User: How can an antibody grip a largely helical site where greasy side chains, which favor burial, sit among acids, amides and histidines, which need polar partners once water is displaced? The target is YgeO, a putative uncharacterized protein from Escherichia coli.

Target sequence: MSGNIGANPINNWNLLPLICLLSGCHFYRERFAERGFFYKVPDVLRDYLSAIPLEINEKARYKPGIANYHNIITCGFSTLLPYIRQQPLAMQQRFNLLFPDFVDHIQSPLPLASTLLERITFYAKKNRDELDKISCKWCCD

Starting antibody Fv: VH: EVQLVQSGAEVKKPGSSVKVSCKASGYSFEFEIIHWVRQAPGQGLEWIGEIFKYNDNTKYNQKFKDRATLTVDKSTSTAYMELSSLRSEDTAVYYCARRVPGFMGKLKEVWGQGTLVTVSS VL: DIQMTQSPSSVSASVGDRVTITCKASQSIVGRFAWYQQKPGKSPKLLIYKAGNLQSGVPSRFSDSGSGTDFTLTISSLQPEDFATYFCQQRTSSSVTFGGGTKVEIK

Predicted structure:
């Protein structure tokens, strides 16, 4: 039974870009600790990573590349794919429009536990205003 | 700045194949989408397909799916479009274009000069 | 497939005129939309991507609007360098289609 309110795209439509960003950031934890990049990460993201640990199985399967916007979004979008593909086709098409156009070419899913997705969703709701400022700036840069 | 240089004009017989190249100079981005568009004499633009350099994922116009093949040689920053089973109606100027992330998140798109392919018996 | 019907096919206008070009989709578009300019003998040039996002170097006299099935490109004050053919483009998850083009001629 997958009626989790935090994972339902209809209930969280406007949060999907933030959920994608936060999900991708989990896989880049080691890269965020690197001196040159970590100083560029806003406090709210550092606090998020401290509050929500990554599951061991997911971390062991993924080897992050260079920490940048495109790689983080690619990773995060990949974690949403299993959920997106359970939706009607018309809704799947609309999900892509929330993201930069390169996501139209991302096909390989990356597993993420539904319990982690729920916690990410809750964090995104609680910190939406601060995360919206970061997401807009980071996307545009 | 990025420049796209395409291979020269070609004259082909019906039933043969053509392979048009598109080489970038200046720099190369992993997240480029290279798309191909053709324009028959006096006609509008027709999308052939595109390839995402990062993962080689392709999308084709259904009209060309069985005849077109898009590839990228990442070491030389050269994209290729191969069209097989040529017909006279394939006579057109073939363009490549690169779509890259621009400064401040804006999309940047650069076009090649075009390659005239003439198919005649 | 989504077809894009572009009108008018040509327009003759004076410098300073307001020019409006329309594209109508055969069905409602859930996708990305763009406008291109092509001058004689030249490759196409992207003007607007994702409605309202002017490309670098594109004058502010160019703007767009629309959603669903009806899309417009507006040139608020036509200049001599705006003589060109304009194409709309739609991009969905399954297809990419150009409109037939609108030739803008300066009187």

Expert: It has to match both shape and chemistry. All structures and outcomes here are computed rather than measured, so read every effect on binding as a prediction. Each variant is compared with the baseline, the best design so far. Numbering runs sequentially along each chain, without an antibody numbering scheme.

User: What does heavy Phe52Trp + light Val30Tyr do?

Expert: The pair is expected to hurt. It adds aromatic bulk to CDR-H2 and CDR-L1, but neither the starting design nor this variant has a reliable placement on the target, so contacts cannot explain the result.

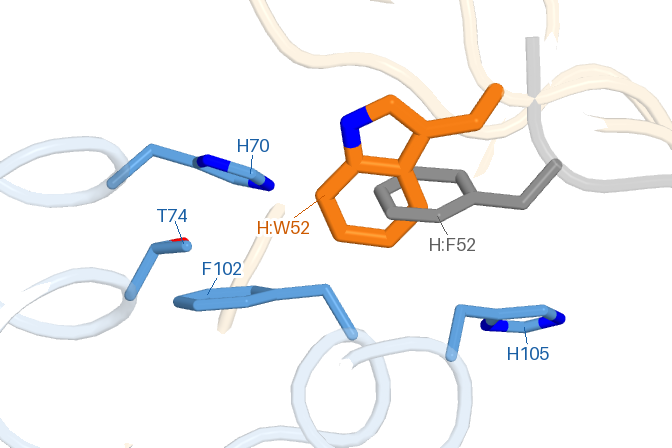
Heavy Phe52Trp near target His70, Thr74, Phe102 and His105, with the old side chain gray, the new one orange and target residues blue. The close-ups each come from a single predicted structure, whose polar contacts are dashed; the text counts only contacts that most of the models share.

User: And heavy Lys53Leu + Asn57Ser?

Expert: The score is essentially unchanged. CDR-H2 gives up a positive charge and trades an amide for a small hydroxyl, while the binding geometry stays uncertain.

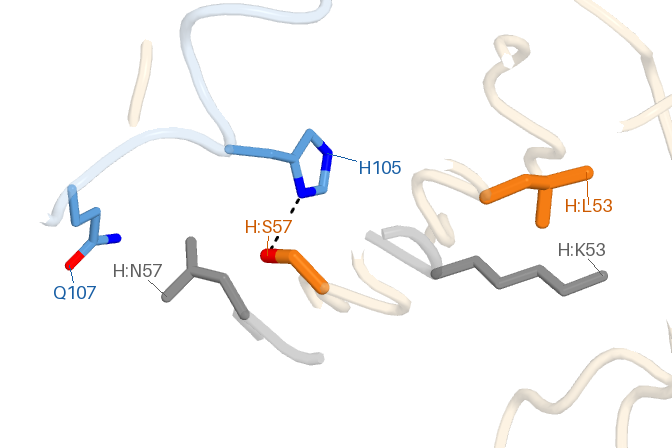
Heavy Lys53Leu + Asn57Ser, with target His105 and Gln107.

User: What about heavy Asn57Asp?

Expert: It is about level with the baseline. This CDR-H2 swap adds negative charge with little change in shape, and the antibody still has no dependable pose.

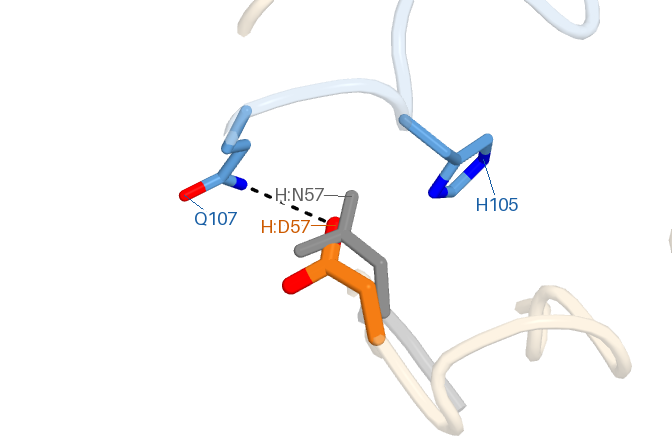
Heavy Asn57Asp, with target His105 and Gln107.

User: How does light Arg32Ala fare?

Expert: It is probably inferior by the score. Alanine strips a long, positive side chain from CDR-L1, though without a trustworthy pose I cannot name a lost partner.

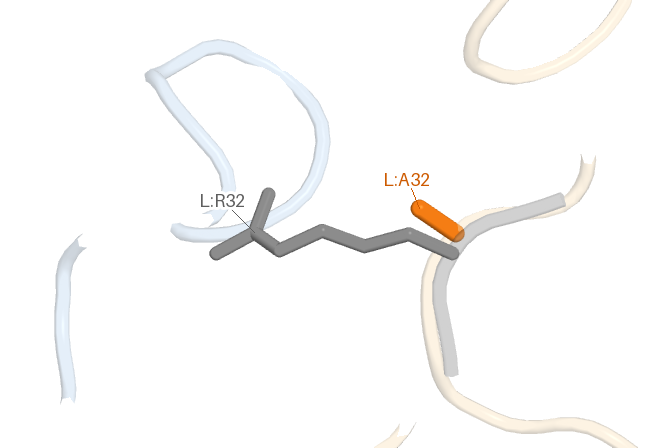
Light Arg32Ala, with the old binder laid onto the new pose and no target residue close enough to draw.

User: And next door, light Gly31Phe?

Expert: That swap is expected to hurt, so the starting design remains the baseline. Replacing flexible glycine with a large ring might restrict CDR-L1, but both placements are too uncertain to tell.

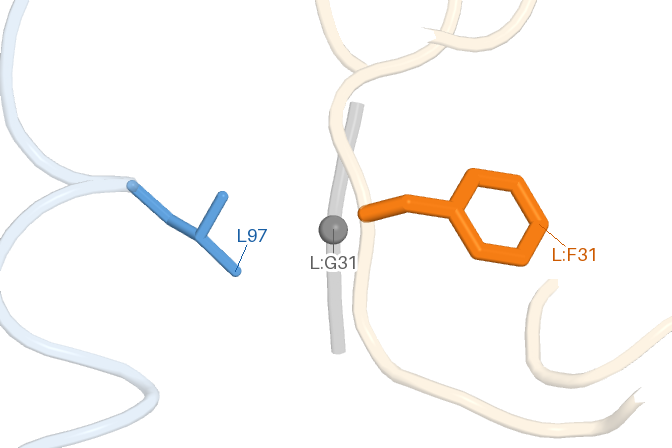
Light Gly31Phe, with target Leu97.

User: What happens with heavy Tyr54Lys?

Expert: The modelled interface improves greatly, and this becomes the baseline. With a flexible, positive side chain replacing a ring in CDR-H2, the antibody now takes a well-defined pose. The lysine only grazes target Asn71, so its direct contact does not explain the size of the gain.

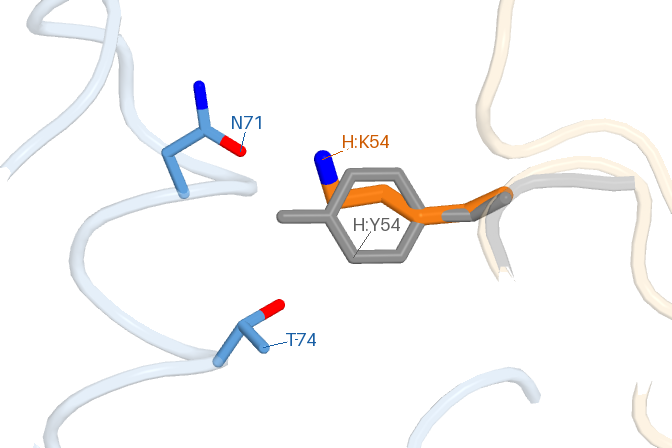
Heavy Tyr54Lys, with target Asn71 and Thr74.

User: What about heavy Lys54Leu?

Expert: The modelled interface deteriorates sharply. Leucine loses the faint contact with target Asn71 and finds no lasting replacement. Elsewhere, light Tyr49 loses its hydrogen bond to target Asp101, although heavy Ile33 gains packing there. Simply removing tyrosine's ring seems insufficient, which suggests that lysine's charged tip matters.

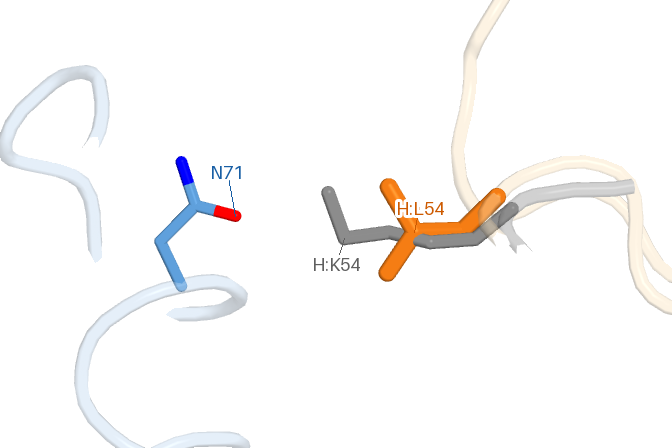
Heavy Lys54Leu, with target Asn71.

User: And heavy Ser28Asp + Lys54Tyr?

Expert: This variant is inferior by the score. Heavy position 28, in CDR-H1, has no persistent target contact either way. The restored tyrosine rests against target Thr74, but heavy Phe31 leaves target Phe102, and heavy Asn57 loses its hydrogen bond to target Gln107. Losing lysine is a plausible cause, though the added aspartate may contribute.

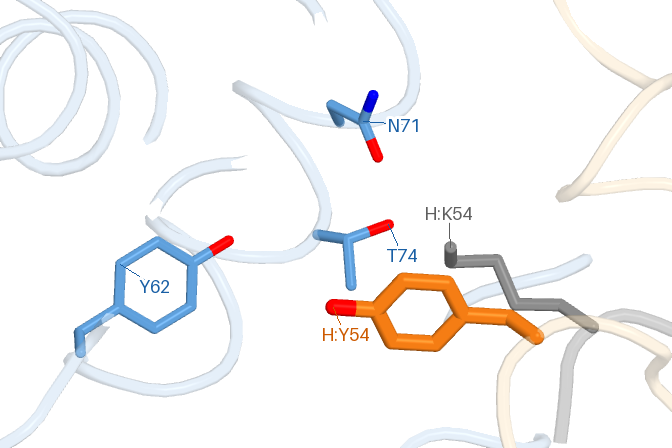
Heavy Lys54Tyr, with target Tyr62, Asn71 and Thr74.

User: How does heavy Asn57Leu compare?

Expert: It is expected to hurt. The asparagine hydrogen-bonds to target His105 and Gln107, whereas leucine lies against both without those bonds. Heavy Lys59 also loses its bond to the backbone of target Asp104. Filling this space apparently cannot replace polar pairing.

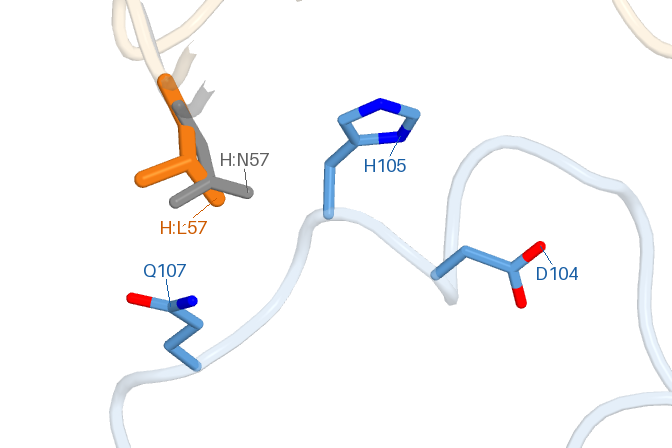
Heavy Asn57Leu, with target Asp104, His105 and Gln107.

User: What about heavy Ile33Thr + Phe52Tyr?

Expert: The modelled interface deteriorates. Both original side chains sit against target Phe102 and His105. Tyrosine preserves that arrangement, but the smaller, more polar threonine in CDR-H1 only brushes the histidine. Lost nonpolar packing may be responsible, although neither swap is tested alone.

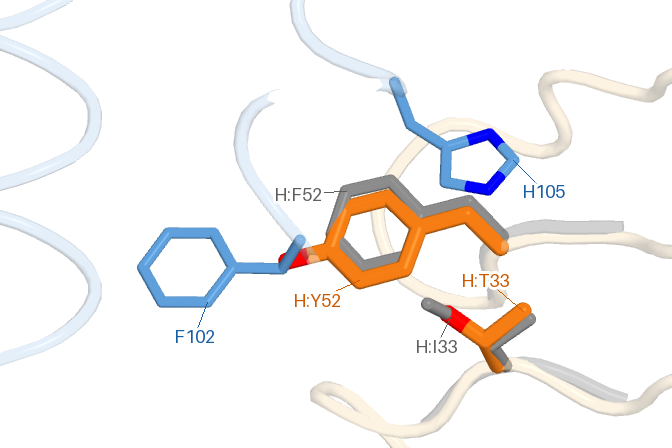
Heavy Ile33Thr + Phe52Tyr, with target Phe102 and His105.

User: And heavy Phe29Ser + Asn57Asp?

Expert: Together they are superior by the score, and both enter the baseline. Serine in CDR-H1 gives up phenylalanine's contact with target His70. Aspartate keeps the hydrogen bonding to target His105 but lets go of target Gln107, while heavy Ile33 gains packing against target Asp101. These contacts do not clearly explain the gain, and neither swap can take sole credit: heavy Asn57Asp alone is neutral in the starting design.

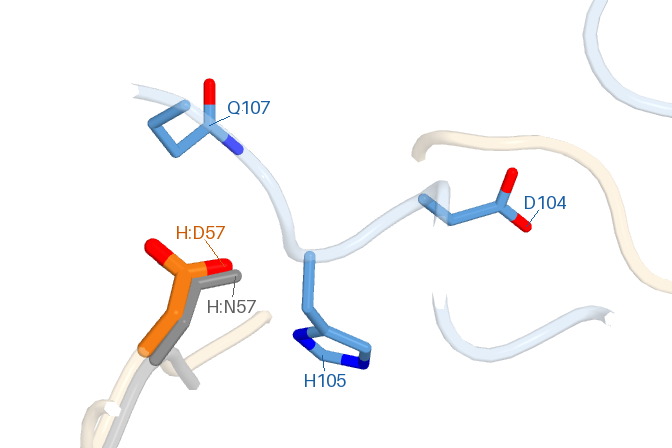
Heavy Asn57Asp, with target Asp104, His105 and Gln107.

User: What does heavy Ile33Leu do?

Expert: The score holds steady, so isoleucine stays. Both isomers nestle against target Asp101, Phe102 and His105, suggesting that either shape fits. Light Arg91 gains a salt bridge to target Asp101 without an evident net benefit.

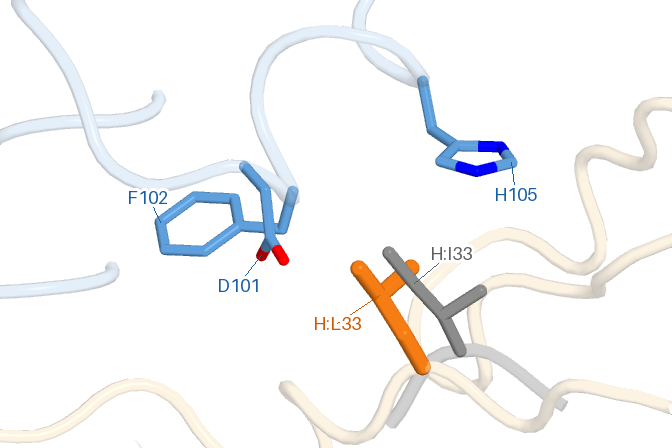
Heavy Ile33Leu, with target Asp101, Phe102 and His105.

User: How about heavy Met104Phe + Leu107Lys?

Expert: The modelled interface probably deteriorates. Neither original CDR-H3 residue consistently reaches the target. The new phenylalanine meets target Cys139 and the lysine skims target Asp101, but heavy Ile33 loses that aspartate and light Val30 leaves target Arg94. The new contacts may not repay those lost.

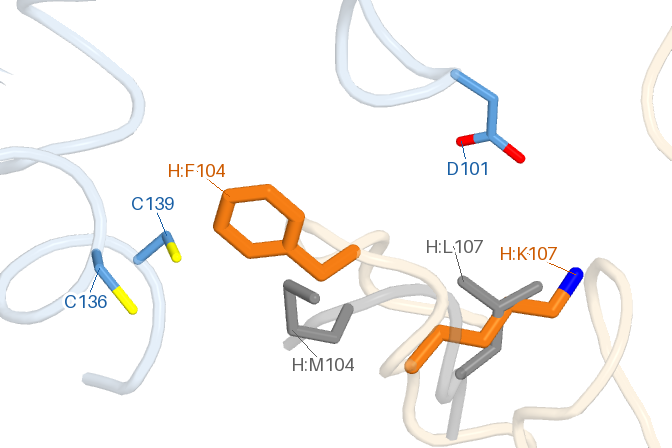
Heavy Met104Phe + Leu107Lys, with target Asp101, Cys136 and Cys139.

User: And heavy Lys54Tyr + Asp57Thr?

Expert: By the score, this is far inferior. Tyrosine keeps the hydrogen bond that lysine now makes to target Asn71 and adds packing there and on target Thr74. Threonine still hydrogen-bonds to target His105 but no longer packs against it. Heavy Asn55 and light Arg32 both lose bonds to the target backbone. Removing lysine's charge may again matter, but the two swaps cannot be separated.

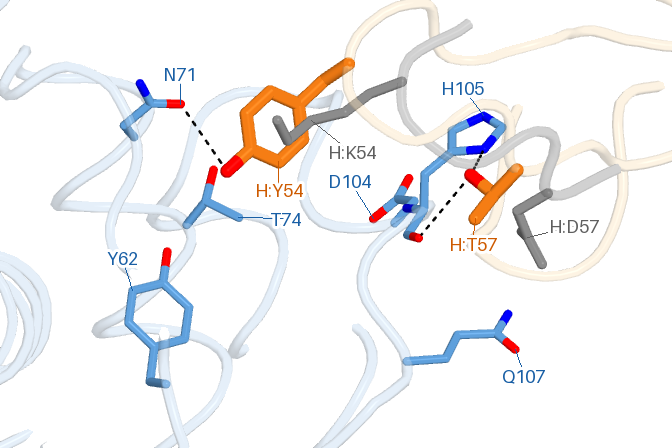
Heavy Lys54Tyr + Asp57Thr, with target Asn71, Thr74, His105 and nearby residues.

User: What about heavy Phe103Leu?

Expert: Little change is expected, and phenylalanine stays. Its ring in CDR-H3 lies against target Cys136, Cys139 and Cys140, while leucine shifts to target Cys139, Cys140 and Asp141. This patch seems to accept either hydrophobic side chain.

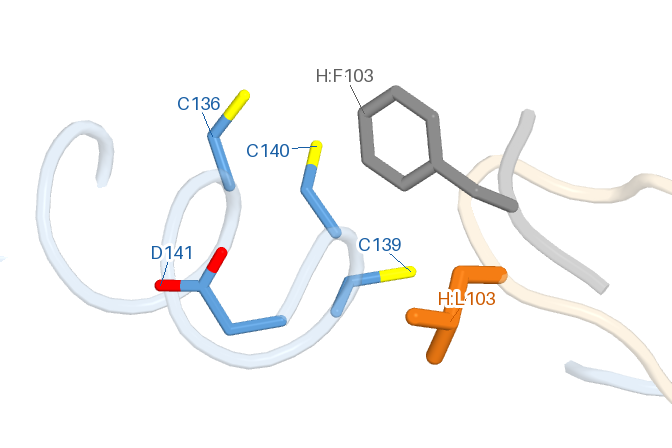
Heavy Phe103Leu, with target Cys136, Cys139, Cys140 and Asp141.

User: How does light Arg32Lys fare?

Expert: It is expected to help and joins the baseline. Lysine retains the packing on target Leu97 and the hydrogen bond to the backbone of target Phe99, but drops the bond to the backbone of target Asn96. The salt bridge moves from target Asp104 to Asp101, and heavy Asp57 gains a hydrogen bond to target Gln107. The slimmer cation may fit this acidic stretch better.

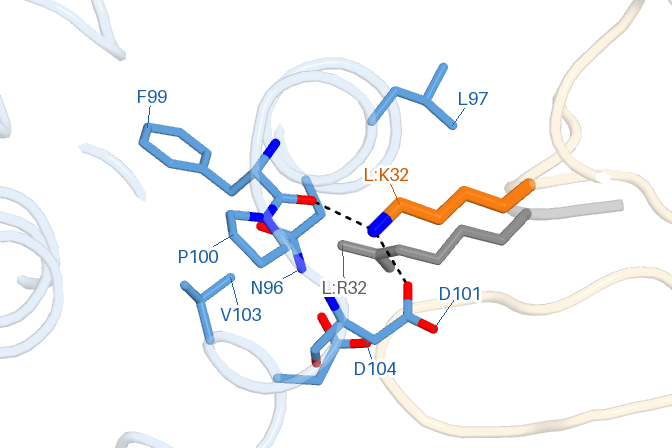
Light Arg32Lys, with target Asn96, Leu97, Phe99, Asp101, Asp104 and their neighbors.

User: And heavy Glu50Ser + Arg99Tyr?

Expert: Here the modelled interface deteriorates. In CDR-H2, serine loses glutamate's hydrogen bond and packing with target His105. In CDR-H3, tyrosine touches and hydrogen-bonds to target Asp101 but cannot reproduce arginine's salt bridge. Either loss could account for the decline.

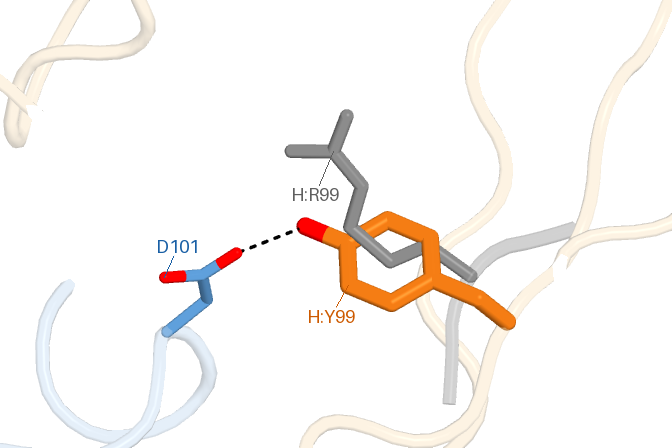
Heavy Arg99Tyr, with target Asp101.

User: What about heavy Phe52Trp + Lys54Arg?

Expert: It roughly ties by the score, so the baseline stands. Tryptophan keeps the contacts with target Phe102 and His105 and reaches target Ile106, while arginine preserves the hydrogen bond to target Asn71. Light Lys50 loses its bond to the backbone of target Leu97. Keeping an aromatic ring and a positive charge may be why the pair is tolerated.

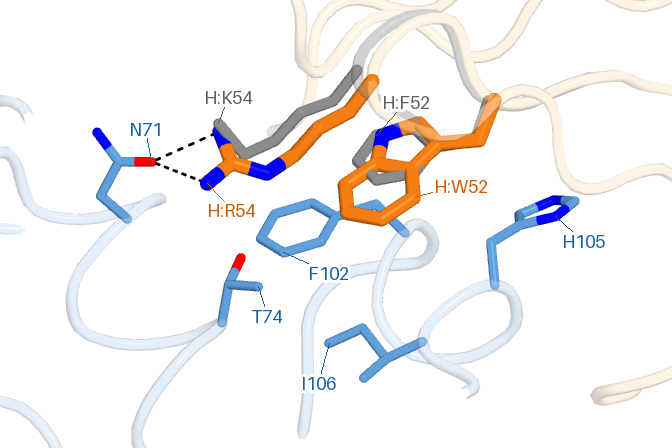
Heavy Phe52Trp + Lys54Arg, with target Asn71, Thr74, Phe102, His105 and Ile106.

User: Which design is best overall?

Expert: The one carrying heavy Phe29Ser + Tyr54Lys + Asn57Asp and light Arg32Lys. It is far superior to the start by the score, and its interface is confidently predicted.

Its sequence: VH: EVQLVQSGAEVKKPGSSVKVSCKASGYSSEFEIIHWVRQAPGQGLEWIGEIFKKNDDTKYNQKFKDRATLTVDKSTSTAYMELSSLRSEDTAVYYCARRVPGFMGKLKEVWGQGTLVTVSS VL: DIQMTQSPSSVSASVGDRVTITCKASQSIVGKFAWYQQKPGKSPKLLIYKAGNLQSGVPSRFSDSGSGTDFTLTISSLQPEDFATYFCQQRTSSSVTFGGGTKVEIK

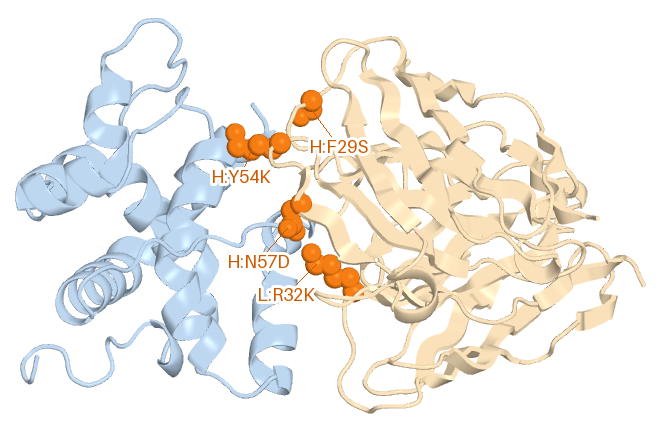
The whole final complex, with the target pale blue, the binder pale orange and side chains that differ from the start as orange spheres.

User: What does this target want from a binder?

Expert: The predictions favor a long, positive side chain at heavy 54, near target Asn71, with lysine best supported. They also favor cations around target Asp101 and Asp104, supplied by heavy Arg99, light Arg91 and light Lys32, the last preferred over arginine. Light Tyr49 adds a hydrogen bond there from the framework.

Around target Phe102, the favored surface is hydrophobic: heavy Phe31 and Pro101, isoleucine or leucine at heavy 33, and an aromatic ring at heavy 52. Target His105 takes both packing and polar partners, notably heavy Glu50 and Asp57. Phenylalanine or leucine suits heavy 103, beside target Cys139.

The predictions argue against leucine or tyrosine at heavy 54 and leucine at heavy 57. More tentatively, because the evidence comes from paired swaps or uncertain poses, they discourage shrinking heavy 33, removing the charges at heavy 50 and 99 or light 32, and placing a large ring at light 31. Extra packing is not reliably favored when it costs existing polar interactions.